Q: An aspartate in a target loop, with binder arginines gathered around it, is the landmark of this site. The target is a polymerase/histidinol phosphatase N-terminal domain-containing protein from Actinomycetes, and the design is an 89-residue minibinder.

Target: MPAQKIDLHTHSSYSDGTDTIEEMLQKAQDAGLTKMALTDHDTYEGWQEFSALGPKYGIDVLCGTEVSTKLDGHSVHMLAYGYQPGGELDAIFARACDSRRTRGQRMVEKLSVDYPITWEDVIAQTAGETTTIGRPHIADALVATGKFADRKAAFNGPLSPQSPYYASYWAPTPVDAIKAINASGGLAVIAHAFSITRRTSPSDEDIAAMVEAGLAGMERDHRDHLPEQRAHVDRLAKECGLFVTGSSDYHGLGKPNLLGENTTSIEVWEEICSRVSVITLK

Starting binder: MIFDLIKKGGKLTKDDRYELYEILASFSDSQLDEFIDELSKNPEALGVFFQILIDFMAVLFSEFGDDPEDFEMRRVLARVLRGLVRKMR

Structure prediction before any mutation:
Amino acid sequence: MPAQKIDLHTHSSYSDGTDTIEEMLQKAQDAGLTKMALTDHDTYEGWQEFSALGPKYGIDVLCGTEVSTKLDGHSVHMLAYGYQPGGELDAIFARACDSRRTRGQRMVEKLSVDYPITWEDVIAQTAGETTTIGRPHIADALVATGKFADRKAAFNGPLSPQSPYYASYWAPTPVDAIKAINASGGLAVIAHAFSITRRTSPSDEDIAAMVEAGLAGMERDHRDHLPEQRAHVDRLAKECGLFVTGSSDYHGLGKPNLLGENTTSIEVWEEICSRVSVITLK
Amino acid sequence: MIFDLIKKGGKLTKDDRYELYEILASFSDSQLDEFIDELSKNPEALGVFFQILIDFMAVLFSEFGDDPEDFEMRRVLARVLRGLVRKMR
């Protein structure tokens, strides 16, 4: 077998990466990748294009998603490889999408306790276009109450991310996400669980609960895991019977991360592909 | 109003960056195309805006967490950067 270079964690313009699928595949080919997974945030919209174009660049491709989860108010990302679309994950993505769509209304509901503002006041700030209602429209409505001198005063006050009026997006727990991934025929792999760039990390007890829910693997080799964090992953994976992966977490211009800077073994690639319901879409 | 933020260049405050994000996030596809077309009439301003976005993306990845609000900010900026790159070809 020729040498295999495998990167299982990448983002395209279908989420927060700057490269189209084709641009990313070209760069992956130039970097010598032979196998690659697409793992855009909370979507599988890129799967059809990724499946269709992979062979053109001589790259075996695996469809996946990086699922957003929350544990005790802190983000935990869960890689979902090879699940069947149309199942329980669709409900999770739909709820997350709906929470983004309703965010403005939820903020105005909170604000209305202390300020004379309604959702109708916010809608009146639009030019009649079908646009996403955001904090700029809420700020204009707050200024119209006479309580704030300008948008800046509203943004520094009630619309600050630190204010009690700020609305966040909904996300499932890691355990619920793992169950939904498994029910959809996919494999769940926790992404960069102990990243040095995060304020908090899951405890060993949290990882054990994820294993009970059906966690299959852990991302070990990632640029935000120093040797100490990689050793921690190795100990947990051995104790819990989990496989480990390595990857770039590539985002194009968005991050300095380079395709193939960390890789996954062929044995782990083959294990994942043998266990998932969907490798590519037809 | 967005052009006033662009004029600040490297003098953007934290509040200015939040305002910039909120404006960009509120754009429809047609509003983004119109903004980029208008911006492209001034190559110096276009270059300044491109650099502001690159610097802002770097700050977002280094200073903000990985929850859905933070990656939504990155998603918005990535969409804008993609649009700029297409126009600069």

How do they fit together?

A: Every structure and binding effect here is computed rather than measured. That aspartate, D16, meets the binder's R74, R75 and A78 on helix 5. Binder helix 4 lies against the target loop around L253, and helix 2 reaches the target's R135 and P136. Each mutant is compared with the running best, initially the starting design.

Q: Quick check on S to H at binder position 26: gain, loss, or wash?

A: A predicted loss. S26, on helix 2, only grazes the target's T131, T132 and H137. With histidine, the binder cannot be placed reliably, so the cause is unclear.

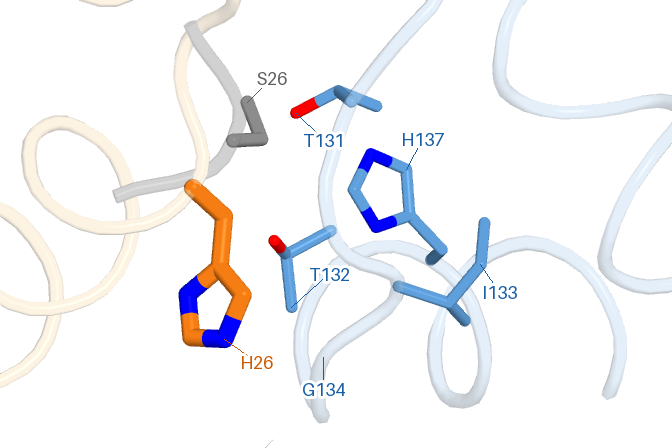
S to H at position 26 near target T131, T132 and H137, with the old side chain gray, the new one orange and target residues blue. Here and below, any dashes link polar atoms that lie close in one sampled model; the text goes by what most predictions agree on, which may be fewer bonds.

Q: Suppose someone swaps I to D at position 23. Is that an upgrade?

A: No, a predicted downgrade. I23, on helix 2, brushes the target's P136 and R151, and the mutant has no dependable docking geometry. A charge may be unwelcome in this hydrophobic spot.

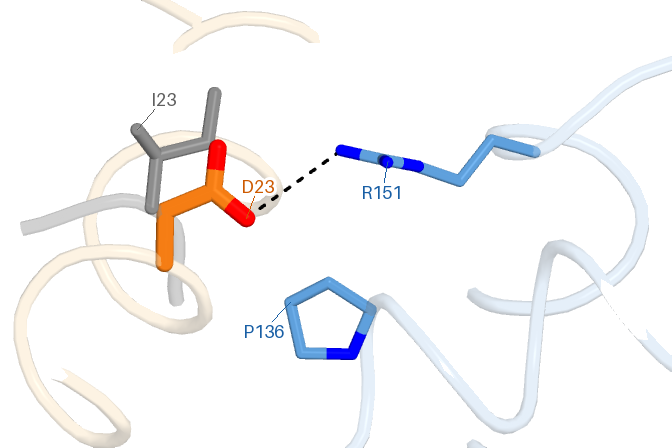
I to D at position 23, with target P136 and R151.

Q: Does E to Y at position 69 strengthen or weaken the complex?

A: It is predicted to weaken it. E69, on helix 5, rests against the target's S168 and Y169 and hydrogen-bonds to the Y169 backbone. Tyrosine leaves the binder's placement uncertain, perhaps because a bulky ring cannot stand in for the acid.

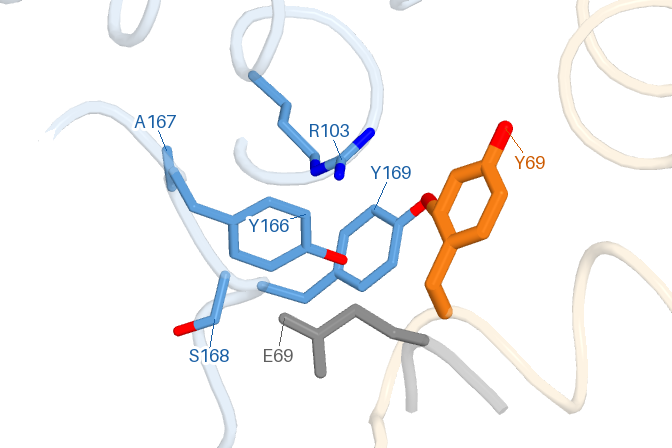
E to Y at position 69, with target R103, S168 and Y169.

Q: And E to K at position 69: gain, loss, or wash?

A: A computed loss. Glutamate's contacts with target S168 and Y169 give way to no trustworthy arrangement. The target's R103 and R135 are nearby, so a positive charge plausibly suits this spot poorly.

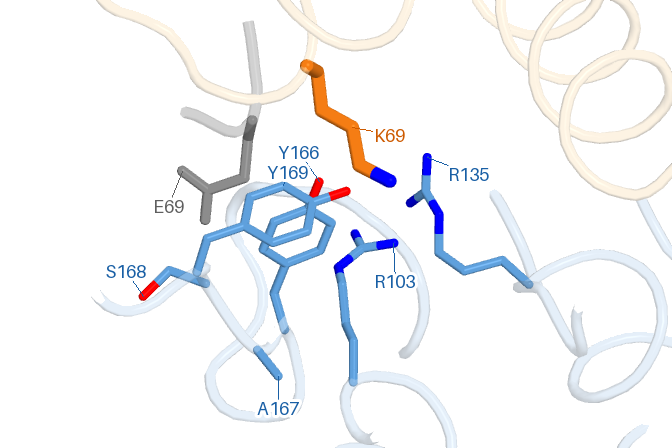
E to K at position 69, overlaid on the earlier pose, with target R103, R135 and Y169.

Q: Would I to L at position 54 be an upgrade?

A: Yes, a predicted upgrade, and it becomes the running best. The contacts do not explain it. I54, on helix 4, sits against the target's L253, which leucine only skims. Binder M1, E22 and D66 also lose packing against target R151, R135 and R198, respectively.

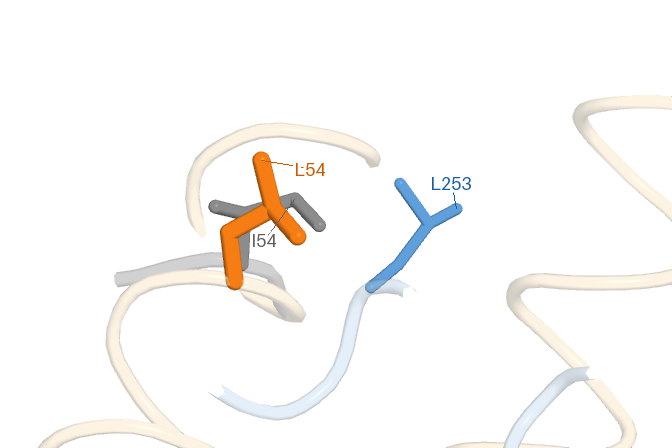
I to L at position 54, with target L253.

Q: Does D to E at position 15 strengthen or weaken the complex?

A: Neither, as modelled, so D15 stays. On helix 2, it lightly touches the target's K152, F155 and N156. The longer glutamate settles against N156, and binder E22 gains a salt bridge to target R103, but binder A78 leaves target T18. These changes may offset each other.

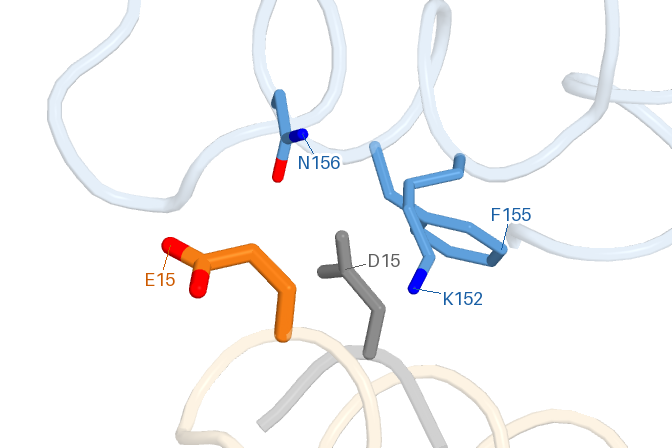
D to E at position 15, with target K152, F155 and N156.

Q: Quick check on E to D at position 19: gain, loss, or wash?

A: A predicted loss. E19, on helix 2, just reaches the target's R151, whereas aspartate makes no lasting contact. The charge is unchanged, so shorter reach or aspartate's poorer fit in helices may be responsible.

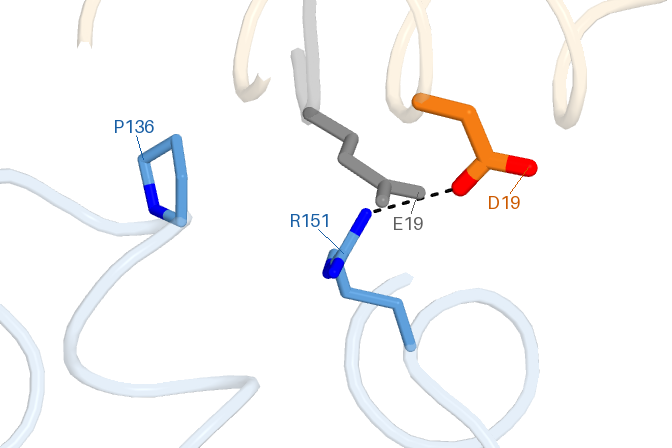
E to D at position 19, with target P136 and R151.

Q: Suppose the swap is F to L at position 71. An upgrade?

A: Yes, a computed upgrade, and L71 joins L54 in the running best. F71, on helix 5, leans on the target's H41, while leucine meets both H41 and D16. Binder E69 also gains a salt bridge to target R135, and binder R75 gains contact with D16. The smaller side chain may let the helix seat more snugly.

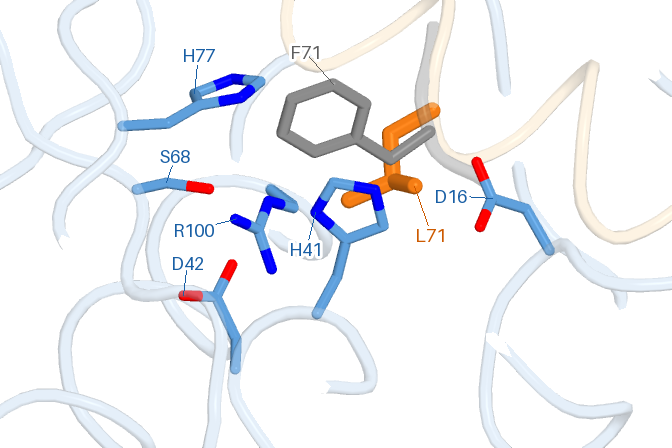
F to L at position 71, with target D16, H41 and S68.

Q: Does E to F at position 69 strengthen or weaken the complex?

A: It weakens it greatly in the prediction. E69 now pairs with the target's R135 and lies against Y169, whereas phenylalanine holds no stable contact. The binder shifts, and its D66 loses a salt bridge to target R198. Like tyrosine and lysine, phenylalanine removes a negative charge that seems to matter here.

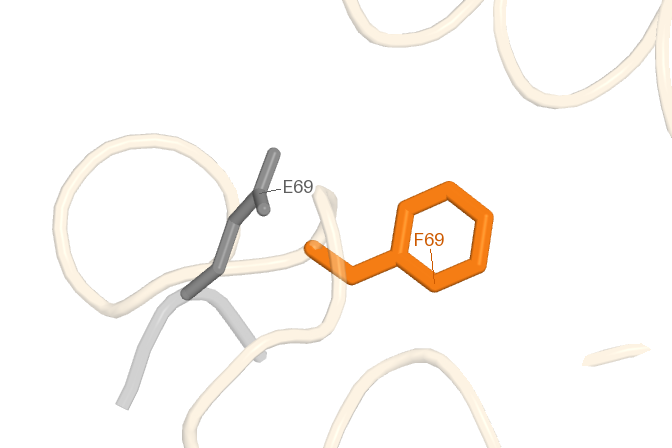
E to F at position 69, with the old binder overlaid on the new pose and no target residue near enough to draw.

Q: P to M at position 68: gain, loss, or wash?

A: A large predicted gain, so the running best now carries M68 too. Both residues, early in helix 5, nestle against the target's R100 and Y169. Elsewhere, binder D66 trades its salt bridge with target R198 for one with R103, binder E63 pairs with target R199, and binder D15 gains a backbone hydrogen bond to target R151. Replacing rigid proline with flexible methionine may let the preceding loop settle differently.

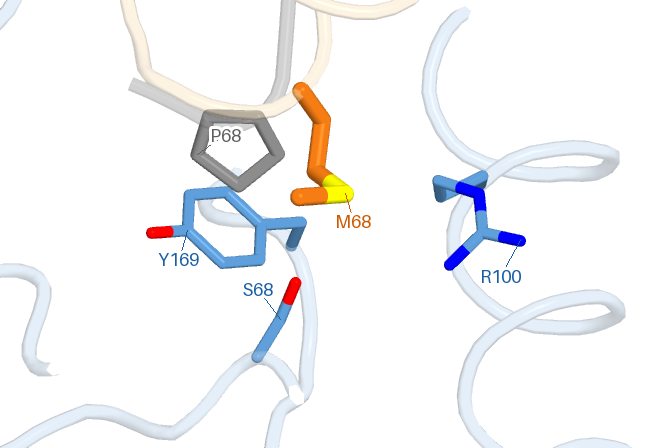
P to M at position 68, with target S68, R100 and Y169.

Q: Would S to L at position 26 be an upgrade?

A: No, more of a wash by prediction, and S26 stays. Serine now skims the target's T130 and T131, while leucine presses against T132, P136 and H137. Binder D67 also gains a salt bridge to target R198. The added contacts bring no clear benefit, for no evident reason.

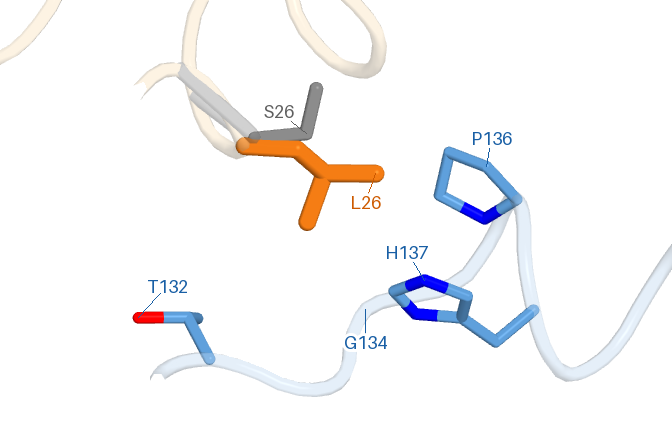
S to L at position 26, with the old binder overlaid on the new pose beside target T132, P136 and H137.

Q: Does D to F at position 67 strengthen or weaken the complex?

A: It sharply weakens the modelled complex. D67, on helix 5, hydrogen-bonds to the target's S75 and H77 and touches Y169. Phenylalanine's ring cannot make those bonds and merely brushes target K70 and S75. The binder moves, and its E22 loses a hydrogen bond to target H137, suggesting that D67 helps set the whole orientation.

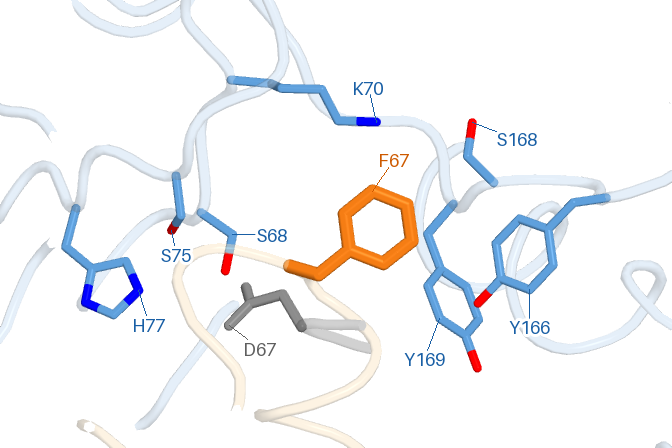
D to F at position 67, with target K70, S75, H77 and Y169.

Q: Quick check on M to H at position 68: gain, loss, or wash?

A: A large computed loss. Histidine keeps methionine's contact with the target's Y169 but exchanges R100 for S68 and A171. The binder shifts, and its Y18 comes off target F155. A stiff, polar ring probably cannot follow the surface as methionine does.

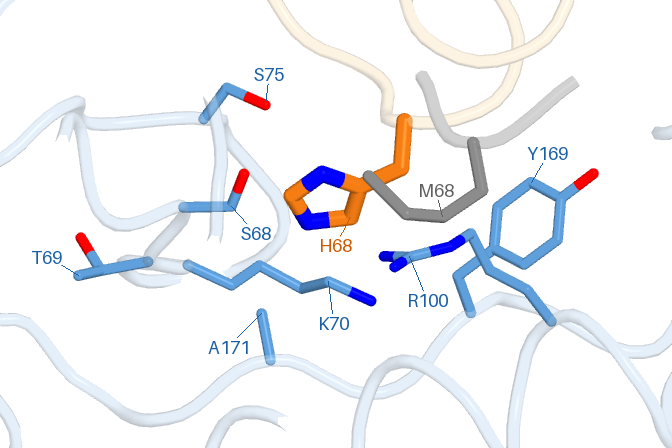
M to H at position 68, with target S68, R100, Y169 and A171.

Q: Suppose D to E at position 15 is made on the present running best. An upgrade?

A: No, another predicted wash, so it is not kept. D15 now has a backbone hydrogen bond to the target's R151, which glutamate only grazes. That bond seems to count for little.

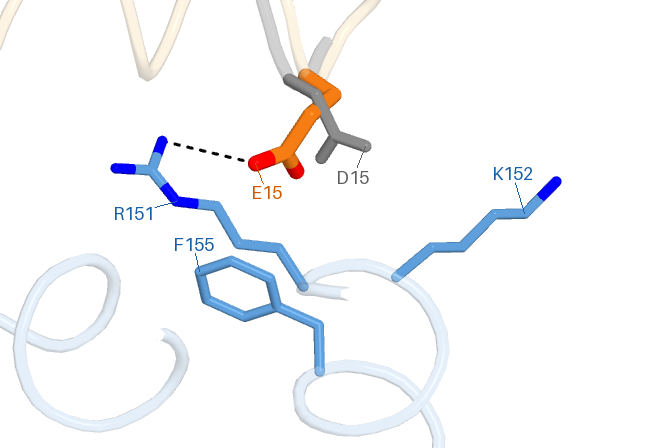
D to E at position 15, with target R151, K152 and F155.

Q: Does D to N at position 55 strengthen or weaken the complex?

A: It is expected to do neither, and D55 stays. Neither residue at this helix 4 position keeps in touch with the target, which may be why the charge is dispensable. Binder R82 picks up target S13, while binder D15 loses its backbone bond.

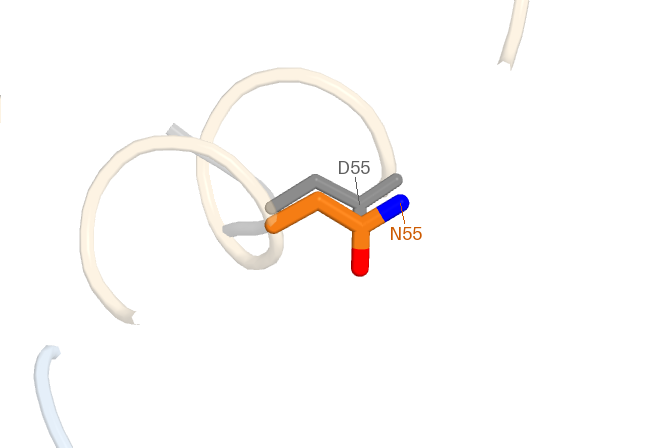
D to N at position 55, with no target residue near enough to draw.

Q: E to R at position 22: gain, loss, or wash?

A: A large predicted loss. E22, on helix 2, hydrogen-bonds to the target's H137 and forms a salt bridge with R151, though it also sits near the like-charged D140. With arginine, no convincing placement emerges. Pairing with R151 and H137 apparently matters more than relieving repulsion from D140.

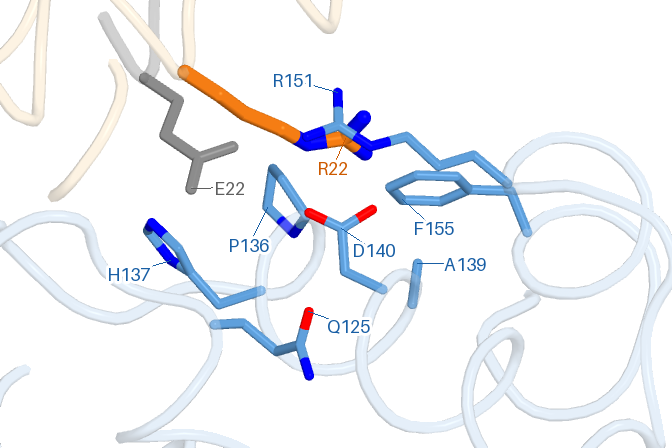
E to R at position 22, overlaid on the earlier pose, with target H137, D140 and R151.

Q: Would M to S at position 57 be an upgrade?

A: No, a steep predicted downgrade. M57, on helix 4, lies against the target's G254. Serine keeps that contact and adds a hydrogen bond to its backbone, but the binder shifts and its Y18 leaves target P136 and F155. Methionine's bulk may help hold the binder in position.

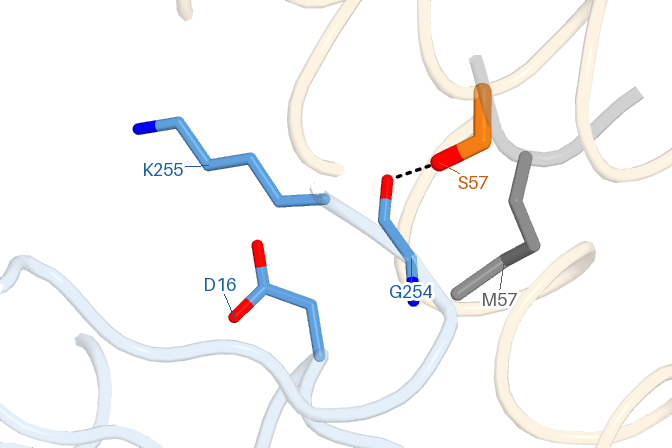
M to S at position 57, with target D16, G254 and K255.

Q: Which design comes out best overall?

A: The one carrying I to L at position 54, F to L at position 71 and P to M at position 68. It is predicted to bind far better than the start, with a confidently modelled interface.

Final binder: MIFDLIKKGGKLTKDDRYELYEILASFSDSQLDEFIDELSKNPEALGVFFQILLDFMAVLFSEFGDDMEDLEMRRVLARVLRGLVRKMR

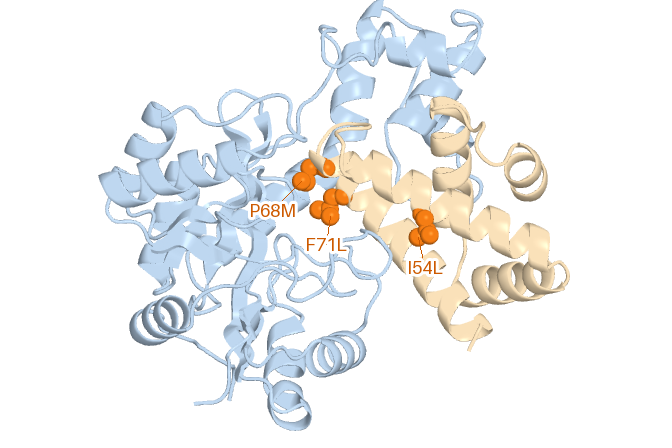
The final complex, with the target pale blue, the binder pale orange and side chains that differ from the start as orange spheres.

Q: What does this target want from a binder?

A: The predictions favor acids and pliable hydrophobic side chains at the start of helix 5: D67 for the target's S75 and H77, M68 for its R100 and Y169, E69 for its R103 and R135, and L71 for its D16 and H41. Farther along, binder R74 pairs with target D16, and R82 and R89 with target E23, though no mutant tests these.

On helix 2, they favor glutamates at 19 and 22 near the target's R151, and isoleucine over aspartate at 23. On helix 4, they favor hydrophobic L54 and M57 against the target's L253 and G254. Binder positions 15 and 55 accept conservative swaps, and 26 tolerates leucine but not histidine.

They disfavor rings at 67, 68 and 69, positive charges at 22 and 69, and shorter side chains at 19 and 57. A new local contact appears to be worth little if the rest of the binder slips out of place.